# Side-chain replacements in a nanobody directed at a MOSC domain-containing protein

The target is a MOSC domain-containing protein from Intrasporangiaceae.

Target sequence: MNATVSSLYIYPDSDSPGQELDSVDVTPSGPEGNRSKKHAVHLVSVDDYVATHPKANIVLDMDASVLARLVGEVVRLGDCTLRVTQSPSQCAGVYAEVVTPGSIAVDDELQVATA

Starting nanobody, numbered sequentially along the chain: DVQLVESGGGLVQPGGSLRLSCAASGFTFSKYNMSWFRQAPGKEREFIGAILYRGGRTYYAVSEKGRFTISRDNSKNTLYLQMNSLRPEDTAVYYCAAKKSIRFLLDPRAYDYWGQGTLVTVSS

Backbone model:
């Protein structure tokens, strides 16, 4: 898998446009500084991000269909491991829970870890 | 000093082709997303398309429908717009613009740097 992180965002509250970051520490509850959410992490393809600007944390340089097929997989980005859990019903991308906390940075390569 | 300088505009007949260039200096061109906009008389500035610095992904306004191609040459710090099958409604001043983030590519207010524009006139 040669997909990489194109951009990173946190949304400290639901009314702000959010903050773009070069790197972020991901805690068990999600990216540090993000507001509390039912789903810890939200990932989206760059094409879907450009089209609709969902309030997602991690924008990936990969096809949306490939990202959607990762539901059920464990992925590694930088020092962080995420389990992709489901597609949202009302916005683009996929949700994930945190398996291993760690830092993620722009340009980190996504690696699929099935086991 | 950041500069974006468009060139290649001029008068062309309907059905013709034109290639615009945008020479960049004063910033790290290879780390910026680049876009073309245009502004016809009496109209708002309109997004044409963008090319991202990562992977060379391109995005085009729906109205262009495959007539325009954006490319870049990082070794020459230059952005290009190839325009084919030109129509009178393509008459406008064409601008290049640069931004570091992929956020809000279609919004001219979100761009960090702008060129001065080059006039394209499509007329018989």
């Amino acid at each position: 898998m040669n997909a990489t992180v194109s951009s990173l965002y946190i949304y400290p509250d639901s009314d702000s446009p959010g903050q773009e970051l070069d790197s972020v520490d991901v805690t068990p509850s999600g990216p540090e500084g993000n507001r509390s959410k039912k789903h810890a992490v939200h990932l989206v393809s760059v094409d879907d991000y450009v089209a609709t600007h969902p309030k997602a944390n991690i924008v990936l340089d990969m096809d949306a269909s490939v990202l959607a097929r990762l539901v059920g997989e464990v992925v590694r980005l930088g020092d962080c491991t995420l389990r992709v859990t489901q597609s949202p019903s009302q916005c683009a991308g996929v949700y994930a829970e945190v398996v291993t906390p760690g830092s993620i940075a722009v340009d980190d390569e996504l690696q699929v870890a099935t086991a | 000093d950041v500069q974006l300088v468009e060139s290649g505009g001029g008068l062309v007949q309907p059905g013709g082709s034109l290639r615009l260039s945008c020479a960049a200096s004063g910033f790290t061109f290879s780390k910026y997303n680049m876009s073309w906009f245009r502004q016809a008389p009496g109209k708002e500035r309109e997004f044409i398309g963008a090319i991202l610095y990562r992977g060379g992904r391109t995005y085009y306004a729906v109205s262009e429908k495959g007539r325009f191609t954006i490319s870049r040459d990082n070794s020459k710090n230059t952005l290009y717009l190839q325009m084919n099958s030109l129509r009178p409604e393509d008459t406008a001043v064409y601008y290049c613009a640069a931004k570091k983030s992929i956020r809000f590519l279609l919004d001219p207010r979100a761009y960090d740097y702008w060129g001065q524009g080059t006039l394209v006139t499509v007329s018989s």

All structures and changes in binding described here are computational predictions, and none has been confirmed by measurement.

## CDR3 and CDR2 around the target helix

The first variant combines F104→T and L105→Y in CDR3. In the starting design, which serves as the initial reference, F104 only grazes target H53, while L105 rests against V50 on a target helix. When these replacements are introduced, the predicted complex is far weaker. No reliable pose emerges. Tyrosine may be too bulky or polar for the leucine site, or the ring at 104 may be missed, but the pair does not distinguish these explanations.

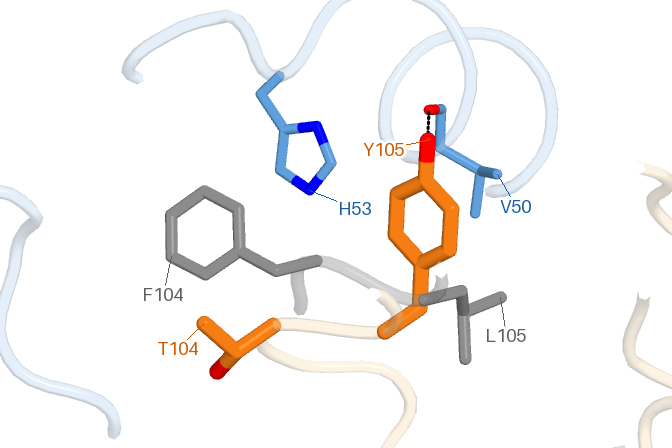
L105→Y and F104→T beside target V50 and H53, with old side chains in gray, new ones in orange and target residues in blue. Throughout, dashed lines are the polar contacts of just the one model drawn; the text counts only contacts that most of the models share.

R103→K shortens a CDR3 side chain that lies against target Y9 and hydrogen-bonds to target Y49 and the P17 backbone. As long as this is the only replacement, the binder is expected to track the reference closely. Lysine retains just the bond to P17, which suggests that the other contacts of arginine bring little net benefit. The reference is unchanged.

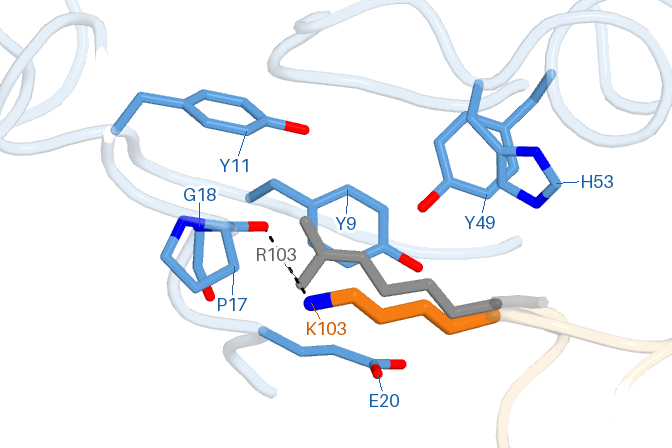
R103→K among target residues including Y9, P17, E20 and Y49.

In CDR2, R57→A removes a side chain that contacts target V46 and forms salt bridges with target D47, D61 and D63. The variant shows a large predicted loss of affinity, and its position on the target becomes uncertain. Arginine probably anchors this region: its broad, positively charged guanidinium group can engage a cluster of carboxylates, for which a methyl group is no substitute.

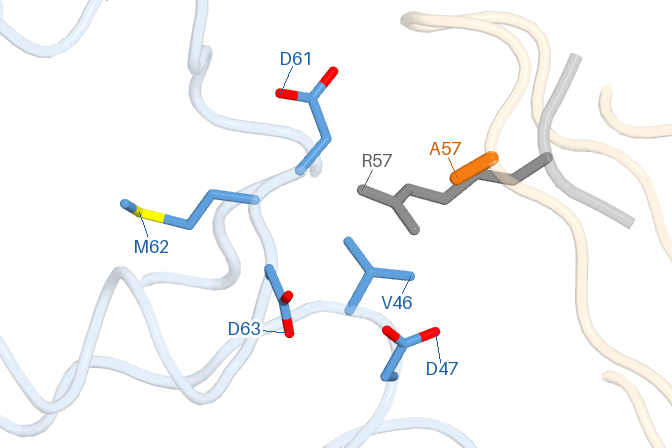
R57→A with target V46, D47, D61, M62 and D63.

I102→V and L105→K alter the hydrophobic residues of CDR3, where I102 meets target Y49 and V59 and L105 meets target V50. When both are introduced, the modelled complex is much weaker. It has no well-defined arrangement. Valine could leave a gap, and lysine could place an unpaired charge against a nonpolar surface, so either may be responsible.

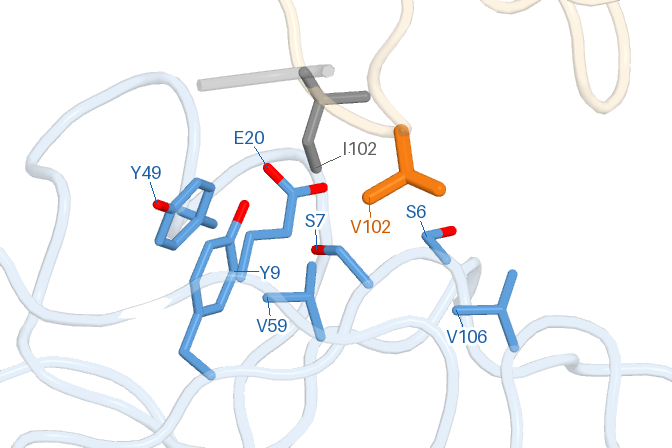
I102→V, laid onto the earlier design's pose, with target residues including S7, Y49 and V59.

## The target strands and the surface around D107

The next variant pairs R54→Q with R103→K. In CDR2, R54 lies against target S6 and forms a salt bridge with target D107, while R103 contacts target Y9, P17 and Y49. As long as both replacements are included, the binder is predicted to outbind the starting design, and it becomes the reference.

Q54 hydrogen-bonds to target T4, S6, D107 and the V5 backbone, and K103 keeps the P17 bond. Elsewhere, binder K31 gains a salt bridge and binder Y53 a hydrogen bond to D107, and R57 settles against target M62. Since R103→K alone makes little difference, glutamine is the likely source of the gain. Its amide both donates and accepts hydrogen bonds, which suits this polar patch, and it may leave D107 more accessible to neighbouring side chains.

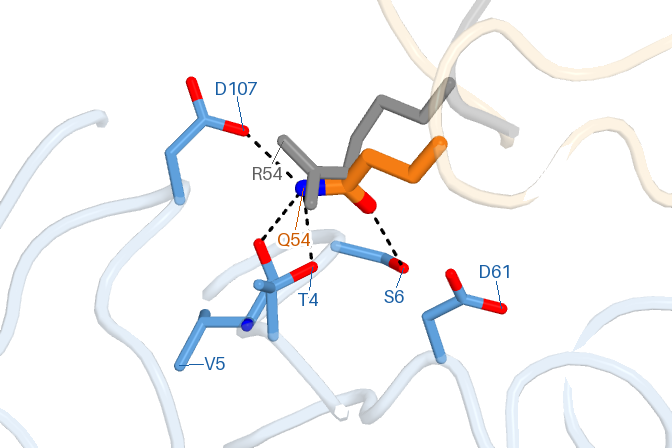
R54→Q with target T4, V5, S6, D61 and D107.

K31→T and Q54→K replace the CDR1 lysine paired with target D107 and the glutamine bonded to target T4, V5, S6 and D107. The result is a predicted loss of affinity. T31 makes no lasting contact with the target. K54 pairs with D107, bonds to T4 and touches target D61, but lacks the bonds to V5 and S6, while K103 gains contact with target Y9. Moving the positive charge from position 31 to 54 apparently does not make up for the interactions surrendered.

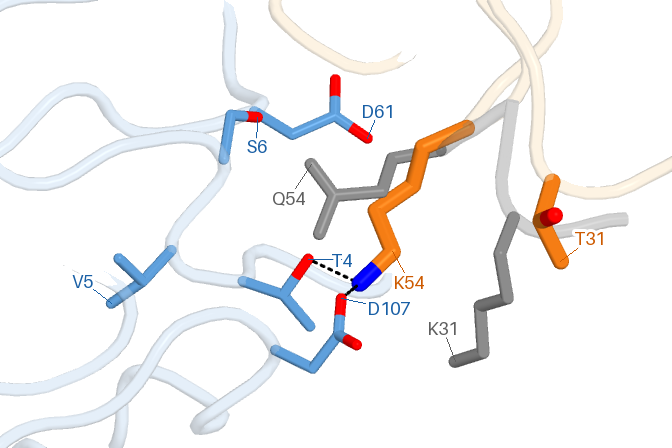
Q54→K and K31→T with target T4, V5, S6, D61 and D107.

I102→W substitutes a large aromatic residue for the isoleucine that sits between target Y49, on the helix, and target V59, on a strand. When it is introduced, the computed complex is far weaker. The binder cannot be placed with confidence, most plausibly because a rigid indole does not fit the space that isoleucine occupies.

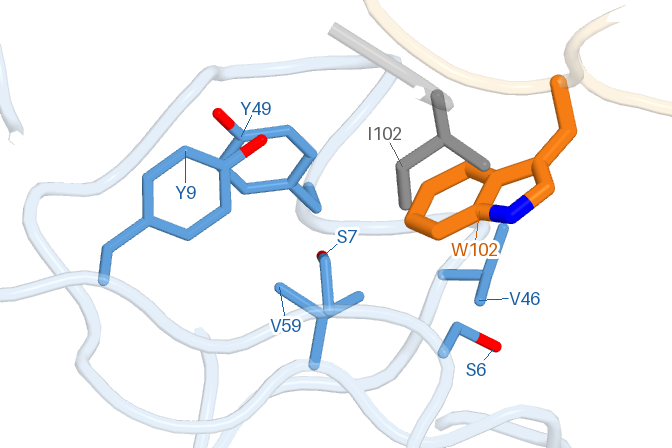
I102→W among target residues including S7, Y9, Y49 and V59.

## CDR2 near the target N-terminus and the contacts of CDR3

G55→K and F104→Y change both loops. In the reference, G55 makes only glancing contact with target D61, whereas F104 now leans on target H53 and bonds to it through the binder backbone. This variant gives a predicted gain in affinity and is carried forward as the reference. K55 extends along target N2 and D61 and hydrogen-bonds to the N2 backbone, while Y104 reproduces the contacts of phenylalanine. The new contacts point to lysine, whose charge should also suit the nearby aspartate, although a contribution from tyrosine cannot be excluded.

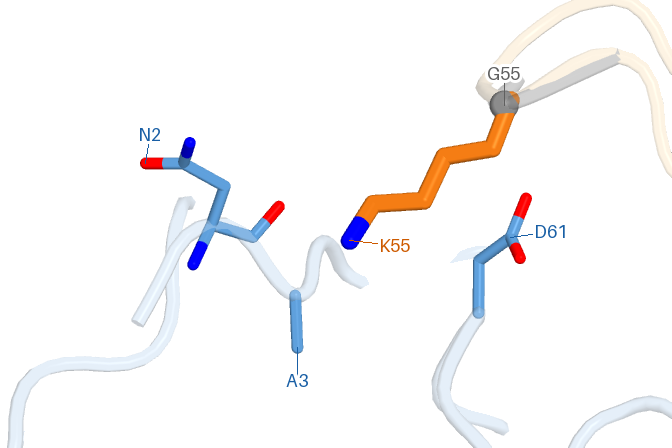
G55→K with target N2, A3 and D61.

Q54→R restores the starting residue in place of a glutamine that here bonds to target S6, D107 and the V5 backbone. With arginine included, the binder is expected to underperform the reference. R54 forms a salt bridge with D107 and bonds to the S6 backbone, but binder Y53 loses its bond to D107, K55 its packing against target N2, and I102 its contact with target V59. This single replacement supports the preference for glutamine and suggests that a salt bridge can cost more than it supplies if the longer side chain displaces its neighbours.

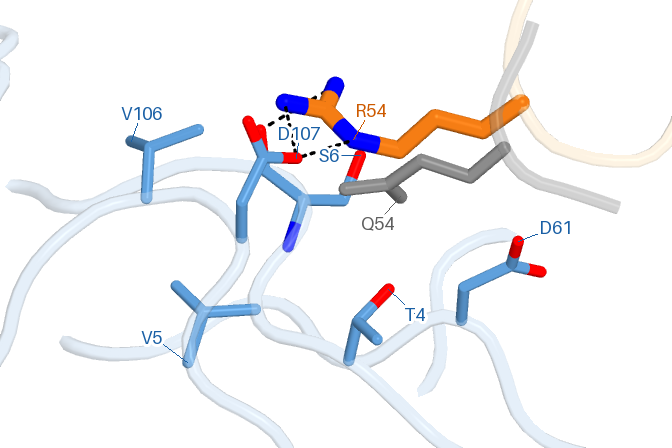
Q54→R among target residues including V5, S6 and D107.

I102→N and Y104→F affect the CDR3 residues that contact target Y49 and V59, and target H53, respectively. When they are introduced together, the predicted complex is much weaker. No dependable pose is obtained. Because earlier references accommodate F104, suspicion falls mainly on asparagine, whose amide would have to shed water to enter a largely nonpolar site.

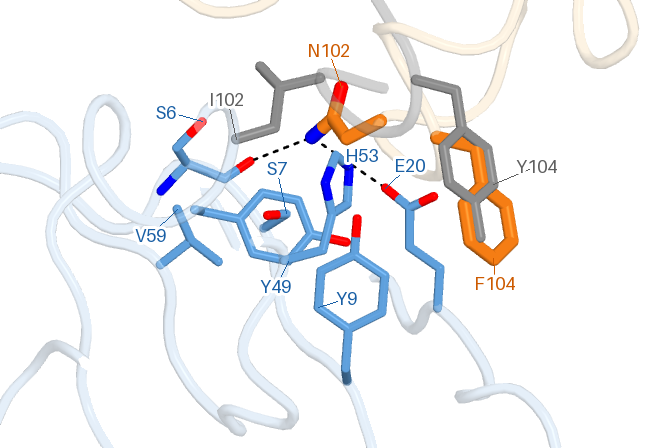
I102→N and Y104→F among target residues including Y49, H53 and V59.

K55→N shortens the side chain that reaches target N2 and D61, and the accompanying S101→I replaces a CDR3 serine hydrogen-bonded to target E20. As long as both are present, the binder is predicted to fall far short of the reference. Its binding geometry is unresolved. Isoleucine has no hydroxyl to offer E20, and asparagine may not reach N2, but their effects cannot be separated.

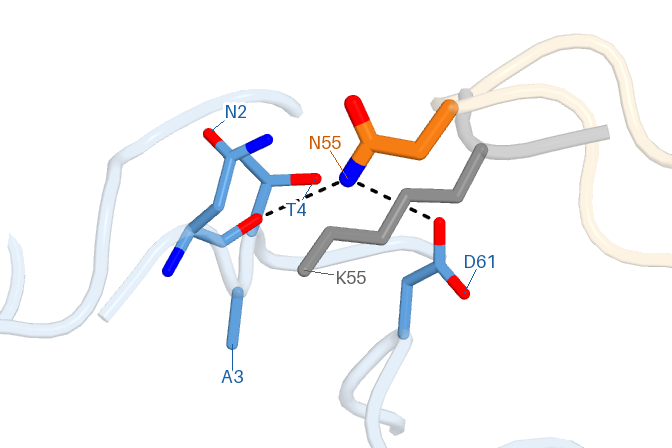
K55→N with target N2, A3, T4 and D61.

Y53→R and K55→L both lie in CDR2, where Y53 rests on and hydrogen-bonds to target D107, and K55 contacts target N2 and D61. The variant shows a predicted loss of affinity. R53 makes a salt bridge with D107. L55 stays against D61 and bonds to it through the binder backbone, but no longer touches N2. The added ion pair seems insufficient to offset the loss of the tyrosine packing, the N2 contacts or both.

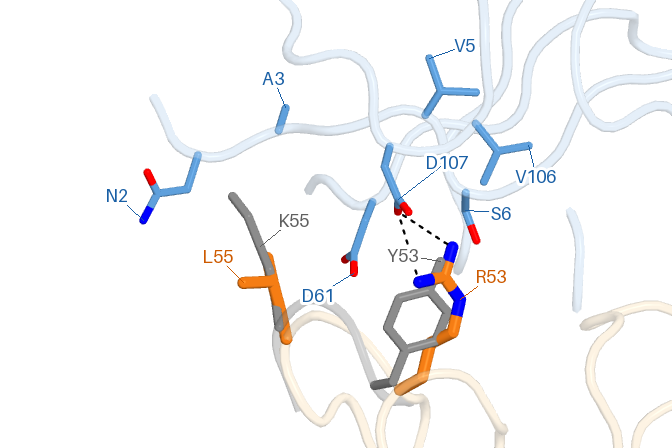
K55→L and Y53→R among target residues including N2, D61 and D107.

Q54→S is next combined with Y59→R. Binder Q54 bonds to target V5, S6 and D107, while binder Y59 bonds to target D47 and lies across D47 and V50. When this pair is introduced, the modelled complex is far weaker. There is no trustworthy pose to interpret. Serine may be too short to span the partners of glutamine, and arginine, despite complementing D47 in charge, may cover the helix less well than an aromatic ring.

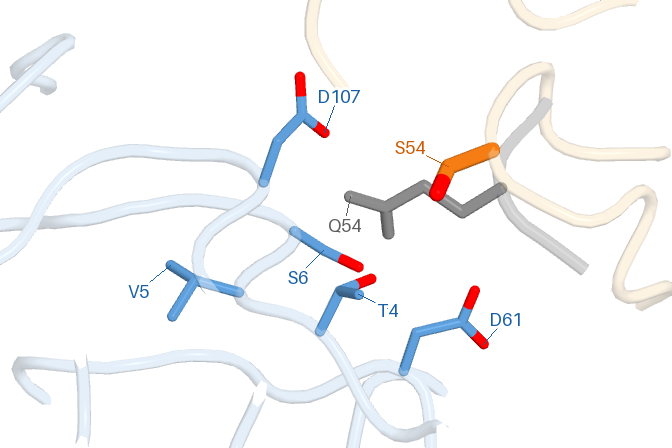
Q54→S with target T4, V5, S6, D61 and D107.

Q54→K and K103→L exchange the same glutamine, with its bonds to target V5, S6 and D107, and a lysine that bonds to the target P17 backbone and touches target Y49. With both included, the binder is expected to underperform the reference by a wide margin. It adopts no convincing pose. The leucine side chain cannot donate a hydrogen bond, and lysine at 54 has already appeared in a less favorable variant, so both could contribute.

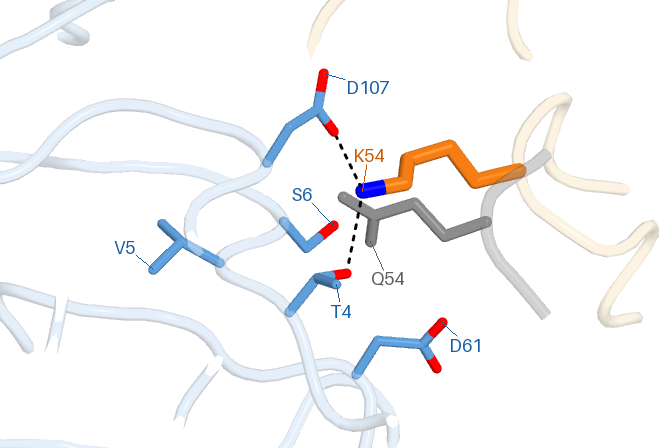
Q54→K with target T4, V5, S6, D61 and D107.

Y53→A removes the ring and hydroxyl that engage target D107, while K55→R conserves the charge beside target N2 and D61. This variant gives a large predicted loss of affinity. R55 preserves the contacts of lysine, but A53 has no stable partner, and binder K31 also loses its salt bridge with D107. The pattern implicates the missing tyrosine, which may help to organize the binder around this aspartate, although the replacement is not tested alone.

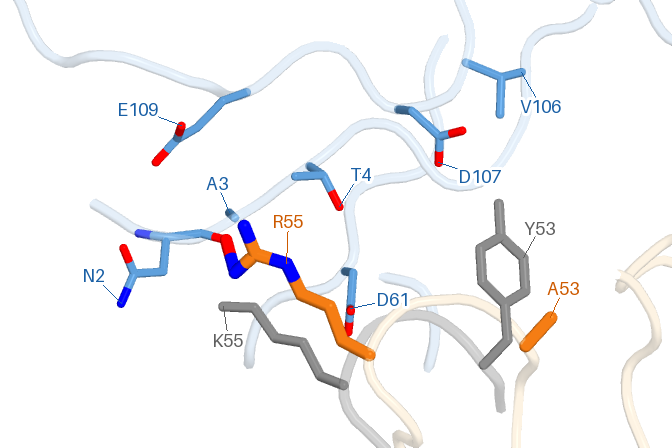
K55→R and Y53→A among target residues including N2, D61 and D107.

K55→G and K103→A remove the lysines that bond to the target backbone at N2 and P17 and lie against target D61 and Y49, respectively. When both are introduced, the computed complex is much weaker. G55 merely brushes D61, and A103 retains only the contact with Y49. The likely cost is the combined loss of hydrogen bonds and of positive charge facing an acidic surface.

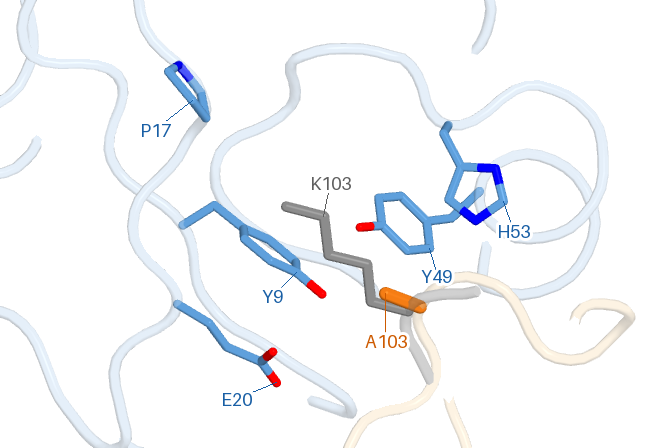
K103→A with target Y9, P17, E20, Y49 and H53.

## The edge of CDR3

L106→F changes a CDR3 residue that has no persistent contact with the target. As long as it is included, the binder is predicted to outbind the reference, which it replaces. F106 lies against target V50, as do binder Y59 and L105. The larger ring probably reaches a nonpolar surface that leucine cannot, extending an existing hydrophobic patch.

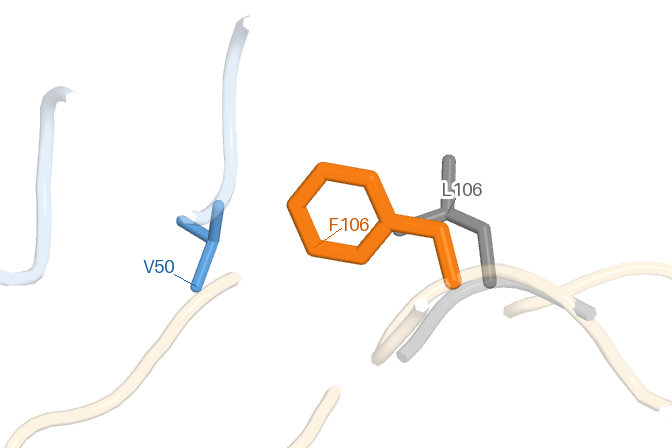
L106→F beside target V50.

## The interface as a whole

The best design overall carries R54→Q, G55→K, R103→K, F104→Y and L106→F. Its predicted binding is far better than that of the starting nanobody, and its interface is modelled with moderate confidence.

Final sequence: DVQLVESGGGLVQPGGSLRLSCAASGFTFSKYNMSWFRQAPGKEREFIGAILYQKGRTYYAVSEKGRFTISRDNSKNTLYLQMNSLRPEDTAVYYCAAKKSIKYLFDPRAYDYWGQGTLVTVSS

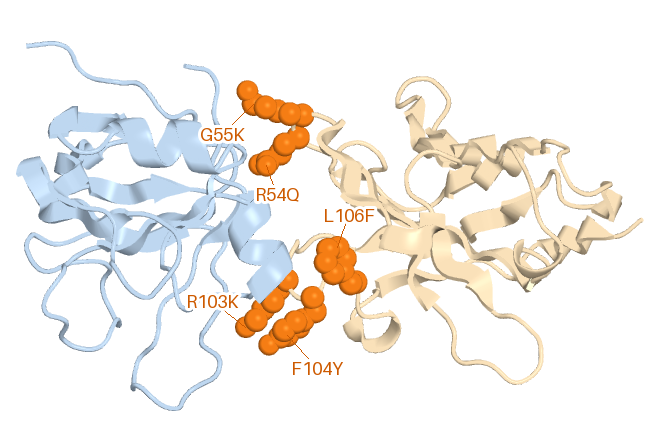
The final complex, with the target in pale blue, the binder in pale orange and side chains that differ from the start as orange spheres.

In CDR2, the predictions favor arginine at 57 against the acidic cluster of target D47, D61 and D63, and a neutral glutamine at 54 for the polar groups of target T4, V5, S6 and D107. In CDR3, they favor a medium-sized aliphatic residue, isoleucine, at 102 between target S7, Y49 and V59, and phenylalanine at 106 against target V50. Position 103 accepts either lysine or arginine as a donor to the target P17 backbone.

The remaining preferences are less certain because they rest on paired replacements. They are K31 and Y53 around target D107, K55 towards target N2 and D61, Y59 and L105 on the target helix, S101 at target E20, and an aromatic residue at 104 beside target H53.

The predictions disfavor truncating R57 or placing a bulky ring at 102 and, more tentatively, making 102 or 105 polar or removing the hydrogen-bonding side chains at 53, 101 and 103. Nor does this acidic surface reward positive charge everywhere: at position 54, an amide with well-matched hydrogen bonds is predicted to bind better than an arginine that forms a salt bridge.